The target is the type VI secretion system tube protein Hcp, from Gammaproteobacteria.

Target sequence: MSLPAYMYLYDENGQLIKGSCMALDREGAIEIMNSSYGVYQNTCRNTGKLMGSREHNAFTLHKEIDKTSPYFAVAVCQSKRLQKAVIHYYDINEAGIEYEIYRITLTSIVIMSVNASHAYIPGSRTPGMMENILISYSGIEWFYIEGNIKYDDDWSRPVGYNQQKK

Starting nanobody, numbered sequentially along the chain: QVQLVESGGALVQPGGSLRLSCAASGFTGIDLDMRWYRQAPGKEREWVATIEYDEDLTAYEDSVKGRFTISRDDARNTVYLQMNSLKPEDTAVYYCAKKVFDRSTPRDITSWGQGTQVTVSS

A model of the two together, with the target as the first chain:
């Protein structure tokens, strides 16, 4: 059985945008029902030659409507630049105990879109209001917890930082 | 085993300041975060602040934001809670907690200290 992911989102001043999660060890998080992201590089199918720099897909998430939803809407409308999002992914071990398996940190964030949806399902206890949020970022860190394996990529190009053209 | 020792709790007048310390020792896996919680008499334990080791990101409960600051000192393996503008409602036993990933099981393990008493009275 899958688990929610948990996001800590930091505004333009580095302050937490407090989510609705009250669970021990996850307080202040925004609970995520679904997420996706990726990176790719274009290649020539016939030669394998690289066809430019790598590209990062937007980070896409689905969440229930809650107290953070108006903030996300305003963030789009006012073109806010947020500092960071840290997304925690959990798994369940053989003893049935939850543990953090993977973490994604996004930096220099813009909320690209917020799309709310409502579905009435007679007799269902399933939440009727959800939203899909797309997040643009200029930096990412991938962290596999068990192996203590971290890598990052940043294409904002601050002073002294380069993306090499190859 | 991770062992945590809190210190710095005291009796202080309203408006005063205190710095709590949480020194960690013992065998650890991969350090994930440290947190402060508090429990007032007759109330449930509540979260106060978190610091994540990966990015030194901090988060605070609304009632302490702007007054409390969590920080860490890697050389001393210690996390601090600087508490300013203390109010009577801040009176509680303050606990630190440290979460590490234990590779041998694998799982997250949260260790707790015994707590330090903070009393703010007029």
């Amino acid at each position: 059985m899958s688990l929610p992911a948990y996001m800590y989102l930091y505004d333009e001043n580095g302050q937490l945008i407090k989510g609705s999660c009250m669970a021990l060890d996850r307080e202040g998080a925004i609970e995520i029902m679904n997420s996706s992201y990726g990176v790719y590089q274009n290649t020539c199918r016939n030669t394998g030659k690289l066809m430019g720099s790598r590209e990062h897909n937007a980070f896409t998430l689905h969440k229930e409507i809650d107290k953070t939803s108006p903030y996300f809407a305003v963030a789009v409308c006012q073109s806010k630049r947020l500092q960071k999002a840290v997304i925690h992914y959990y798994d369940i071990n053989e003893a049935g105990i939850e543990y953090e398996i993977y973490r994604i940190t996004l930096t220099s964030i813009v909320i690209m879109s917020v799309n709310a949806s409502h579905a009435y399902i007679p007799g269902s206890r399933t939440p009727g209001m959800m939203e899909n949020i797309l997040i643009s970022y200029s930096g990412i860190e991938w962290f596999y917890i068990e192996g203590n394996i971290k890598y990052d990529d940043d294409w904002s190009r601050p002073v002294g930082y380069n993306q090499q053209k190859k | 085993q991770v062992q945590l020792v809190e210190s710095g709790g005291a009796l202080v007048q309203p408006g005063g300041s205190l710095r709590l310390s949480c020194a960690a020792s013992g065998f650890t896996g991969i350090d994930l975060d440290m947190r402060w919680y508090r429990q007032a008499p007759g109330k449930e334990r509540e979260w106060v602040a978190t610091i994540e080791y990966d990015e030194d990101l901090t988060a605070y409960e609304d009632s302490v934001k702007g007054r409390f600051t969590i920080s860490r000192d890697d050389a001393r393996n210690t996390v601090y809670l600087q508490m300013n503008s203390l109010k009577p409602e801040d009176t509680a036993v303050y606990y630190c907690a440290k979460k590490v990933f234990d590779r041998s099981t694998p799982r997250d393990i949260t260790s707790w200290g015994q707590g330090t008493q903070v009393t703010v009275s007029s």

Every structure and effect on binding described here is computed rather than measured.

## Design 1: L57T

Claim: L57T makes the starting design a better predicted binder. Agree or disagree?

Result: Disagree; it is predicted to bind worse. Leu57, in the binder's CDR2 loop, rests against the target's Tyr10, Lys84 and Val86. With threonine, no reliable binding pose emerges. The shorter, more polar side chain probably covers this largely nonpolar patch poorly, and Leu57 stays.

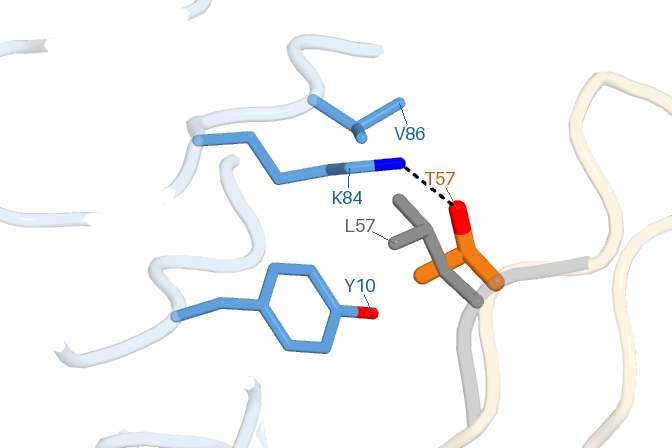
L57T, with the old side chain in gray, the new one in orange, and target residues Tyr10, Lys84 and Val86 in blue. The close-ups each come from a single predicted structure, whose polar contacts are dashed; the text goes by what most predictions agree on, which may be fewer bonds.

## Design 2: I30L

What happens to predicted affinity when I30L enters the binder?

Result: Predicted affinity falls. Ile30 in CDR1 lies against the target's Asn148, and leucine leaves the binder's placement uncertain. The two side chains are the same size, so the position of the branch may matter. Ile30 is kept.

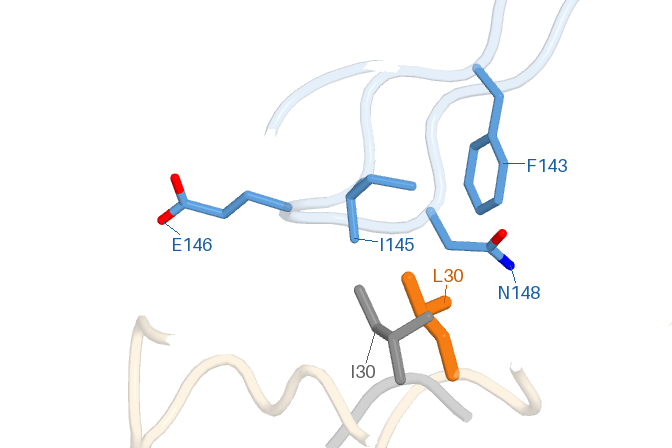
I30L beside target residues Phe143, Ile145, Glu146 and Asn148.

## Design 3: R35D

With R35D in the binder, is the modelled complex more or less stable?

Result: It is modelled as less stable. Arg35 in CDR1 forms a salt bridge with the target's Asp25. Aspartate would replace that attraction with two neighbouring negative charges, which may be why the variant finds no convincing fit. The edit is dropped.

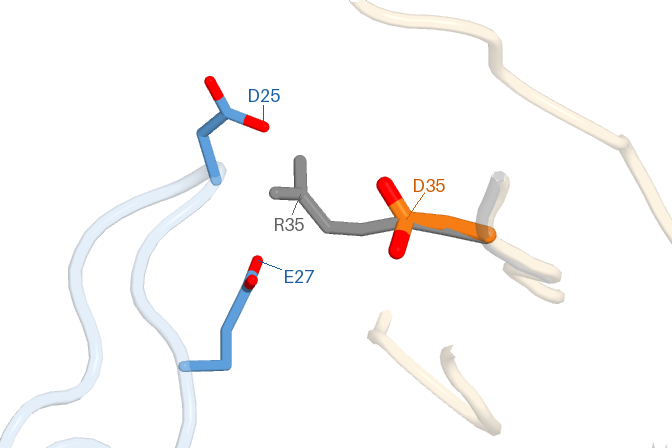
R35D laid onto the earlier design's pose, with target residues Asp25 and Glu27.

## Design 4: L32P

What do you predict L32P does to complex formation?

Result: Complex formation is predicted to be disfavoured. Leu32 in CDR1 makes a hydrophobic contact with the target's Ile145, while the proline variant cannot be placed reliably. Proline has less reach and constrains the backbone, and either could be responsible. Leu32 stays.

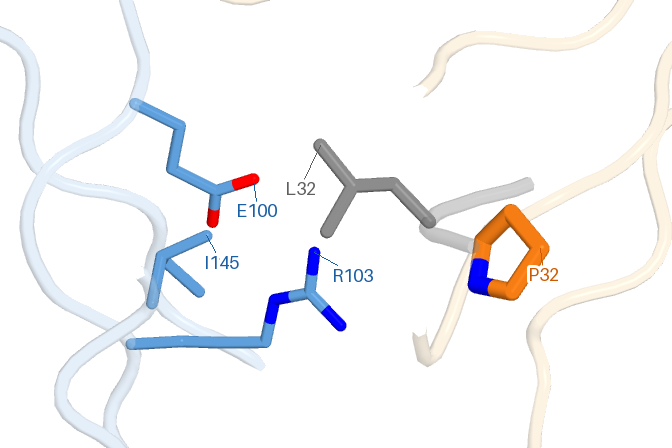
L32P near target residues Glu100, Arg103 and Ile145.

## Design 5: A59L

Which is predicted to bind more strongly, A59L or the starting design?

Result: The starting design is predicted to be stronger and remains the best design so far. Ala59 in CDR2 sits against the target's Leu16. Leucine leaves the pose in doubt, perhaps because there is little room for more than a methyl group.

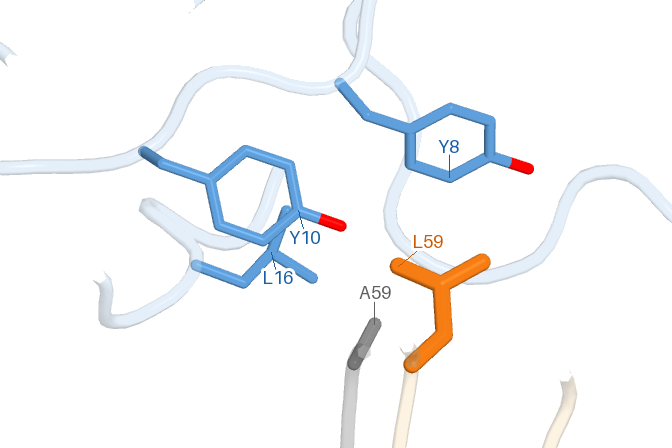
A59L with target residues Tyr8, Tyr10 and Leu16.

## Design 6: P106R

Claim: P106R is a better predicted binder than the best design so far. Agree or disagree?

Result: Agree, it is predicted to bind better. Pro106 in CDR3 touches the target's Tyr99 and hydrogen bonds through its backbone to the target's Asn93. Arginine keeps both interactions and also lies against the target's Asn93 and Glu146, forming a salt bridge with the latter. That charge pairing probably contributes to the gain, and P106R is carried forward.

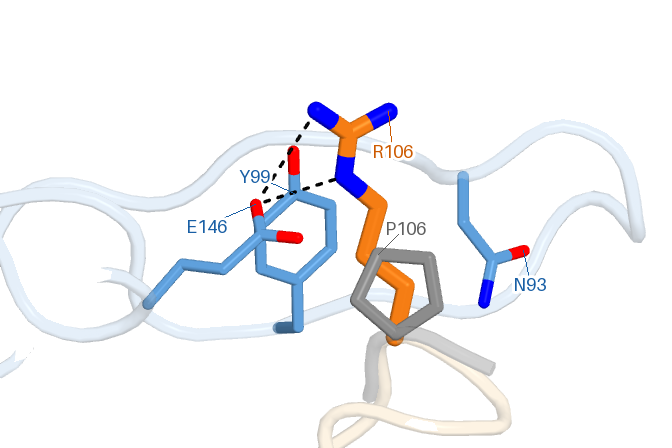
P106R among target residues Asn93, Tyr99 and Glu146.

## Design 7: R106N

How does predicted affinity respond to R106N?

Result: Predicted affinity falls sharply. The binder's Arg106 engages the target's Asn93, Tyr99 and Glu146, whereas asparagine yields no dependable complex. Short and neutral, it probably replaces neither arginine's reach nor its salt bridge. Arg106 stays.

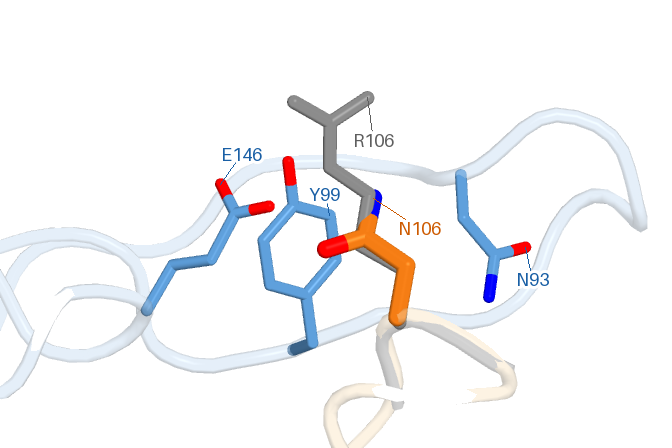
R106N beside target residues Asn93, Tyr99 and Glu146.

## Design 8: R35N

Does R35N make the modelled complex more or less stable?

Result: It is modelled as far less stable. Asparagine cannot form the salt bridge from the binder's Arg35 to the target's Asp25, and the pose becomes uncertain. Because a neutral replacement also fares poorly, the positive charge or length of arginine seems valuable in itself. Arg35 is kept.

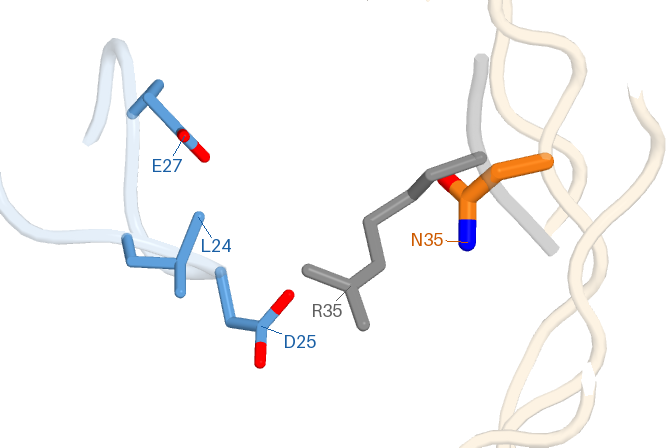
R35N near target residues Leu24, Asp25 and Glu27.

## Design 9: E52N

What is the expected effect of E52N on complex formation?

Result: Complex formation is predicted to be strongly disfavoured. In the best design so far, Glu52 in CDR2 hydrogen bonds to the target's His88 and pairs with the target's Arg103. Asparagine gives no trustworthy pose, possibly because it is too short for the first contact and lacks the charge for the second. The edit is dropped.

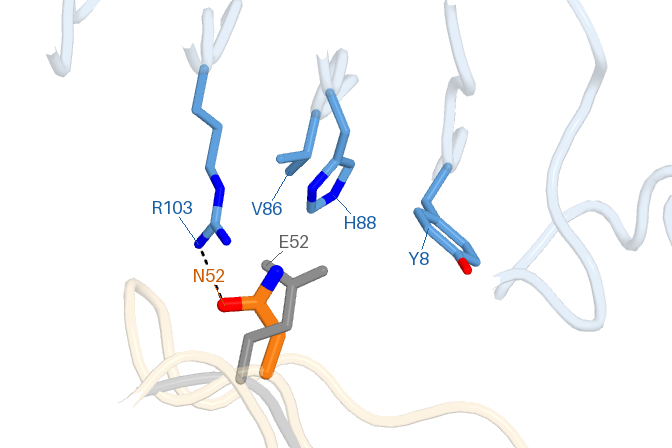
E52N with target residues Tyr8, Val86, His88 and Arg103.

## Design 10: K99R

Rank K99R against the best design so far: which is predicted to bind more strongly?

Result: The variant is predicted to be stronger. In the P106R design, Lys99 in CDR3 only grazes the target's Asp25 and Tyr90. Arginine settles against Asp25 and forms a salt bridge with the target's Glu100.

There are apparent costs. The binder's Arg99 and Asp108 sit near like charges, the target's Arg103 and Glu100 respectively, and the binder's Glu52 loses its salt bridge to that Arg103. The contacts made by arginine's broader tip seem to outweigh these, and K99R joins P106R.

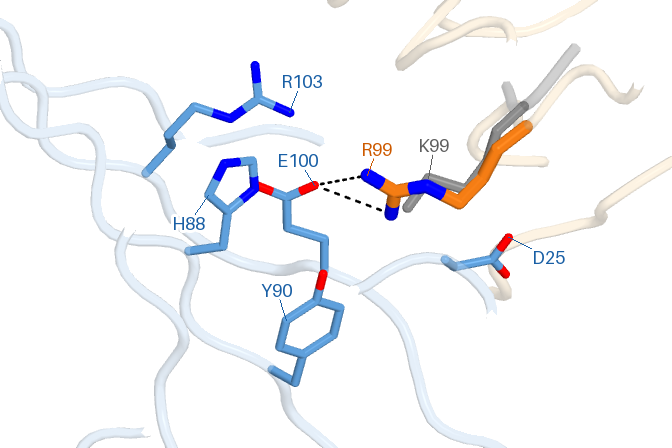
K99R among target residues Asp25, His88, Tyr90, Glu100 and Arg103.

## Design 11: R106D

Claim: R106D improves predicted binding over the best design so far. Agree or disagree?

Result: Disagree; it is predicted to bind far worse. The edit puts a negative charge where the binder's Arg106 pairs with the target's Glu146, and no credible pose remains. Lost attraction and added repulsion are likely causes. Arg106 stays.

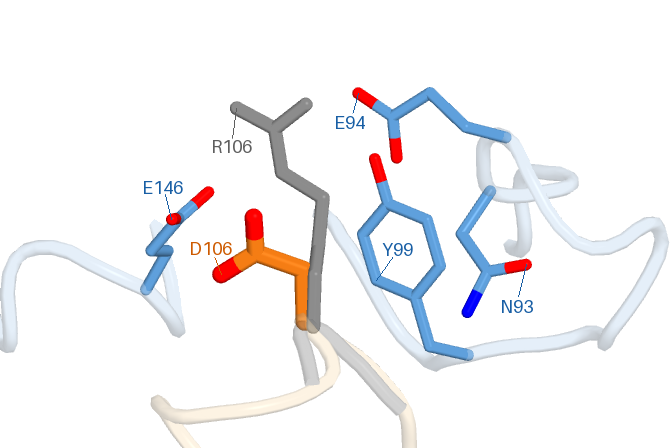
R106D laid onto the earlier design's pose, with target residues Asn93, Glu94, Tyr99 and Glu146.

## Design 12: R35N with Arg99 present

What happens to predicted affinity when R35N enters a binder that now carries K99R?

Result: Predicted affinity falls steeply. The binder's Arg35 still pairs with the target's Asp25, and asparagine again leaves the complex poorly defined. The binder's Arg99 also touches Asp25 but apparently cannot compensate, so Arg35 is retained.

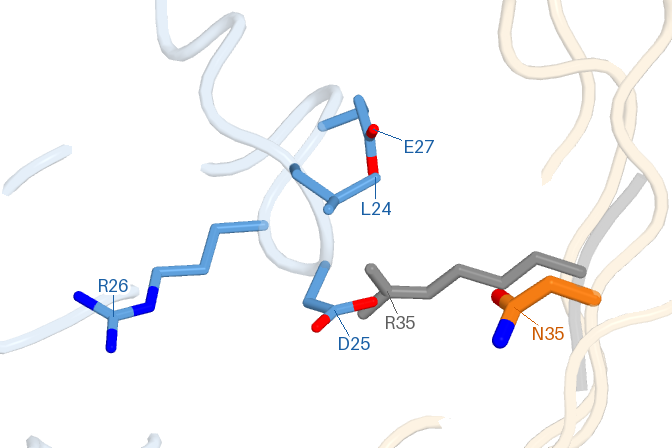
R35N beside target residues Leu24, Asp25, Arg26 and Glu27.

## Design 13: R106L

If R106L goes into the binder, is the modelled complex more or less stable?

Result: It is modelled as much less stable. Leucine preserves the backbone hydrogen bond to the target's Asn93 and still touches the target's Tyr99 and Glu146. It loses the Glu146 salt bridge and the packing against Asn93, although the binder's Glu52 regains its pairing with the target's Arg103. With so much preserved, this design suggests that charge is a large part of what Arg106 offers. Arginine stays.

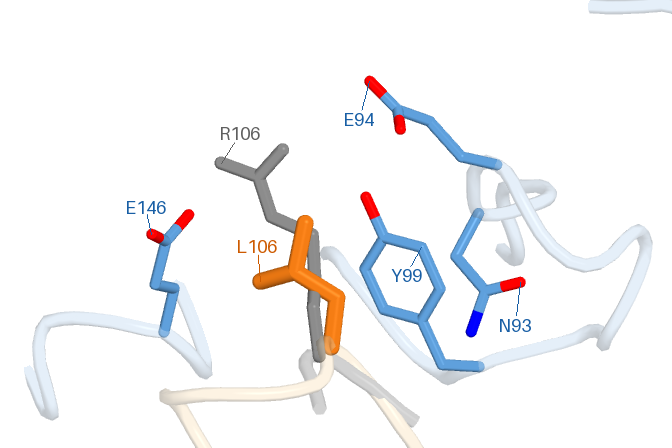
R106L with target residues Asn93, Glu94, Tyr99 and Glu146.

## Design 14: E52F

How do you expect E52F to affect complex formation?

Result: Complex formation is predicted to be favoured. The binder's Glu52 hydrogen bonds to the target's His88, while phenylalanine nestles against both His88 and the target's Tyr8. Elsewhere, the binder's Arg106 gains a hydrogen bond to the target's Tyr99 and loses its packing against the target's Asn93.

Given the outcome of E52N, simply removing the charge is unlikely to explain the gain. An aromatic ring probably suits these two ring-bearing neighbours. E52F is carried forward with K99R and P106R.

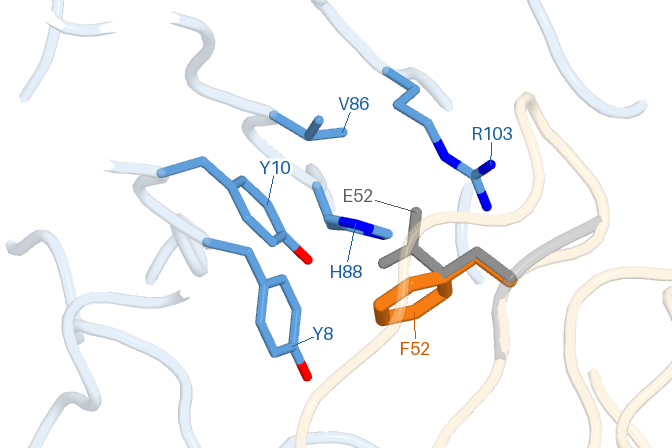
E52F among target residues Tyr8, Tyr10, Val86, His88 and Arg103.

## Design 15: D56G

Which has the stronger predicted binding, D56G or the best design so far?

Result: Neither; they are predicted to be about equivalent. At this CDR2 position, neither aspartate nor glycine makes lasting contact with the target, which may explain the tolerance. The binder's Arg106 loses its hydrogen bond to the target's Tyr99 and its packing against the target's Glu146, at no evident cost. Asp56 stays.

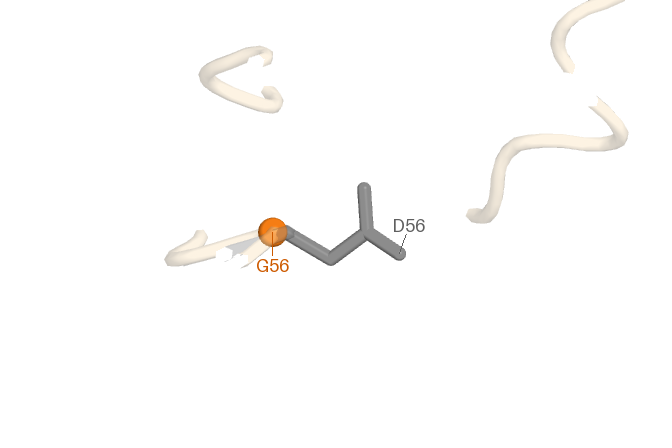
D56G, with no target residue close enough to be drawn.

## Design 16: D108L

Claim: D108L gives a better predicted binder than the best design so far. Agree or disagree?

Result: Disagree; it is predicted to bind much worse. Asp108 in CDR3 lies against the target's Tyr99 and hydrogen bonds to the backbone of the target's Glu100. Leucine's side chain cannot make that bond, a plausible reason why the variant has no well-defined pose. Asp108 is kept.

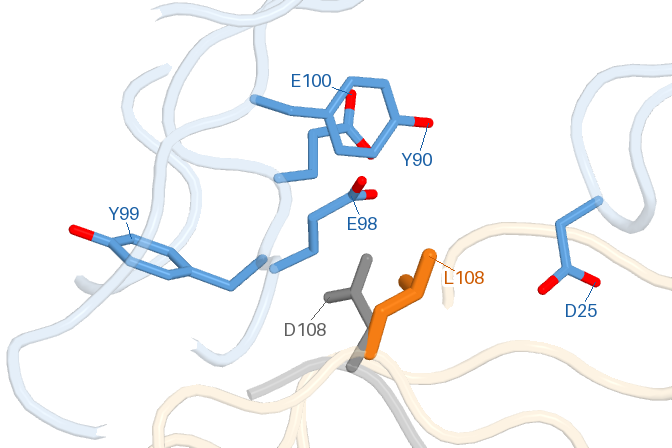
D108L near target residues Asp25, Tyr90, Glu98, Tyr99 and Glu100.

## Design 17: R107K

What does R107K do to predicted affinity?

Result: Predicted affinity holds about steady. Arg107 in CDR3 leans on the target's Ile97, and lysine does too, suggesting that either long side chain serves. The binder's Arg106 loses its hydrogen bond to the target's Tyr99, again with little apparent effect. The edit is not carried forward.

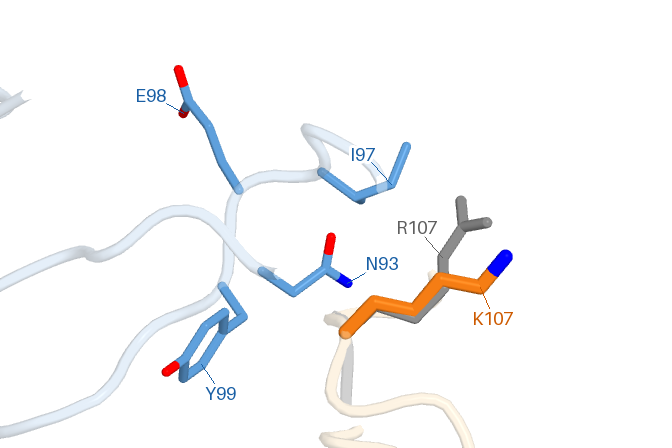
R107K beside target residues Asn93, Ile97, Glu98 and Tyr99.

## What Hcp wants from a binder

The best design overall is design 14, which combines E52F, K99R and P106R. It is predicted to bind far better than the starting design, and its interface is modelled with confidence.

Final sequence: QVQLVESGGALVQPGGSLRLSCAASGFTGIDLDMRWYRQAPGKEREWVATIFYDEDLTAYEDSVKGRFTISRDDARNTVYLQMNSLKPEDTAVYYCAKRVFDRSTRRDITSWGQGTQVTVSS

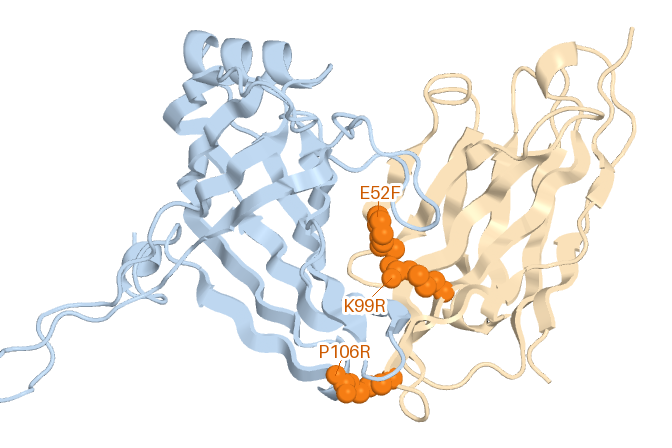
The whole final complex, with the target in pale blue, the binder in pale orange, and the side chains changed by E52F, K99R and P106R as orange spheres.

The predictions favour arginines facing the target's acidic residues: binder position 35 pairs with Asp25, position 99 with Glu100, and position 106 with Glu146. They also favour an aromatic ring at binder position 52, against the target's Tyr8 and His88, and aspartate at position 108 to hydrogen bond with the target's backbone.

At the nonpolar contacts, shape appears to matter. The binder's Ile30, Leu32, Leu57 and small Ala59 each outrank the one alternative tried. There is more latitude at binder position 56, which tolerates glycine, and at 107, which tolerates lysine.

For predicted binding, the binder edits to avoid are aspartate or asparagine at 35 and 106, leucine at 106 or 108, and asparagine at 52. The predictions also argue against leucine at 30, proline at 32, a short polar side chain at 57 and extra bulk at 59.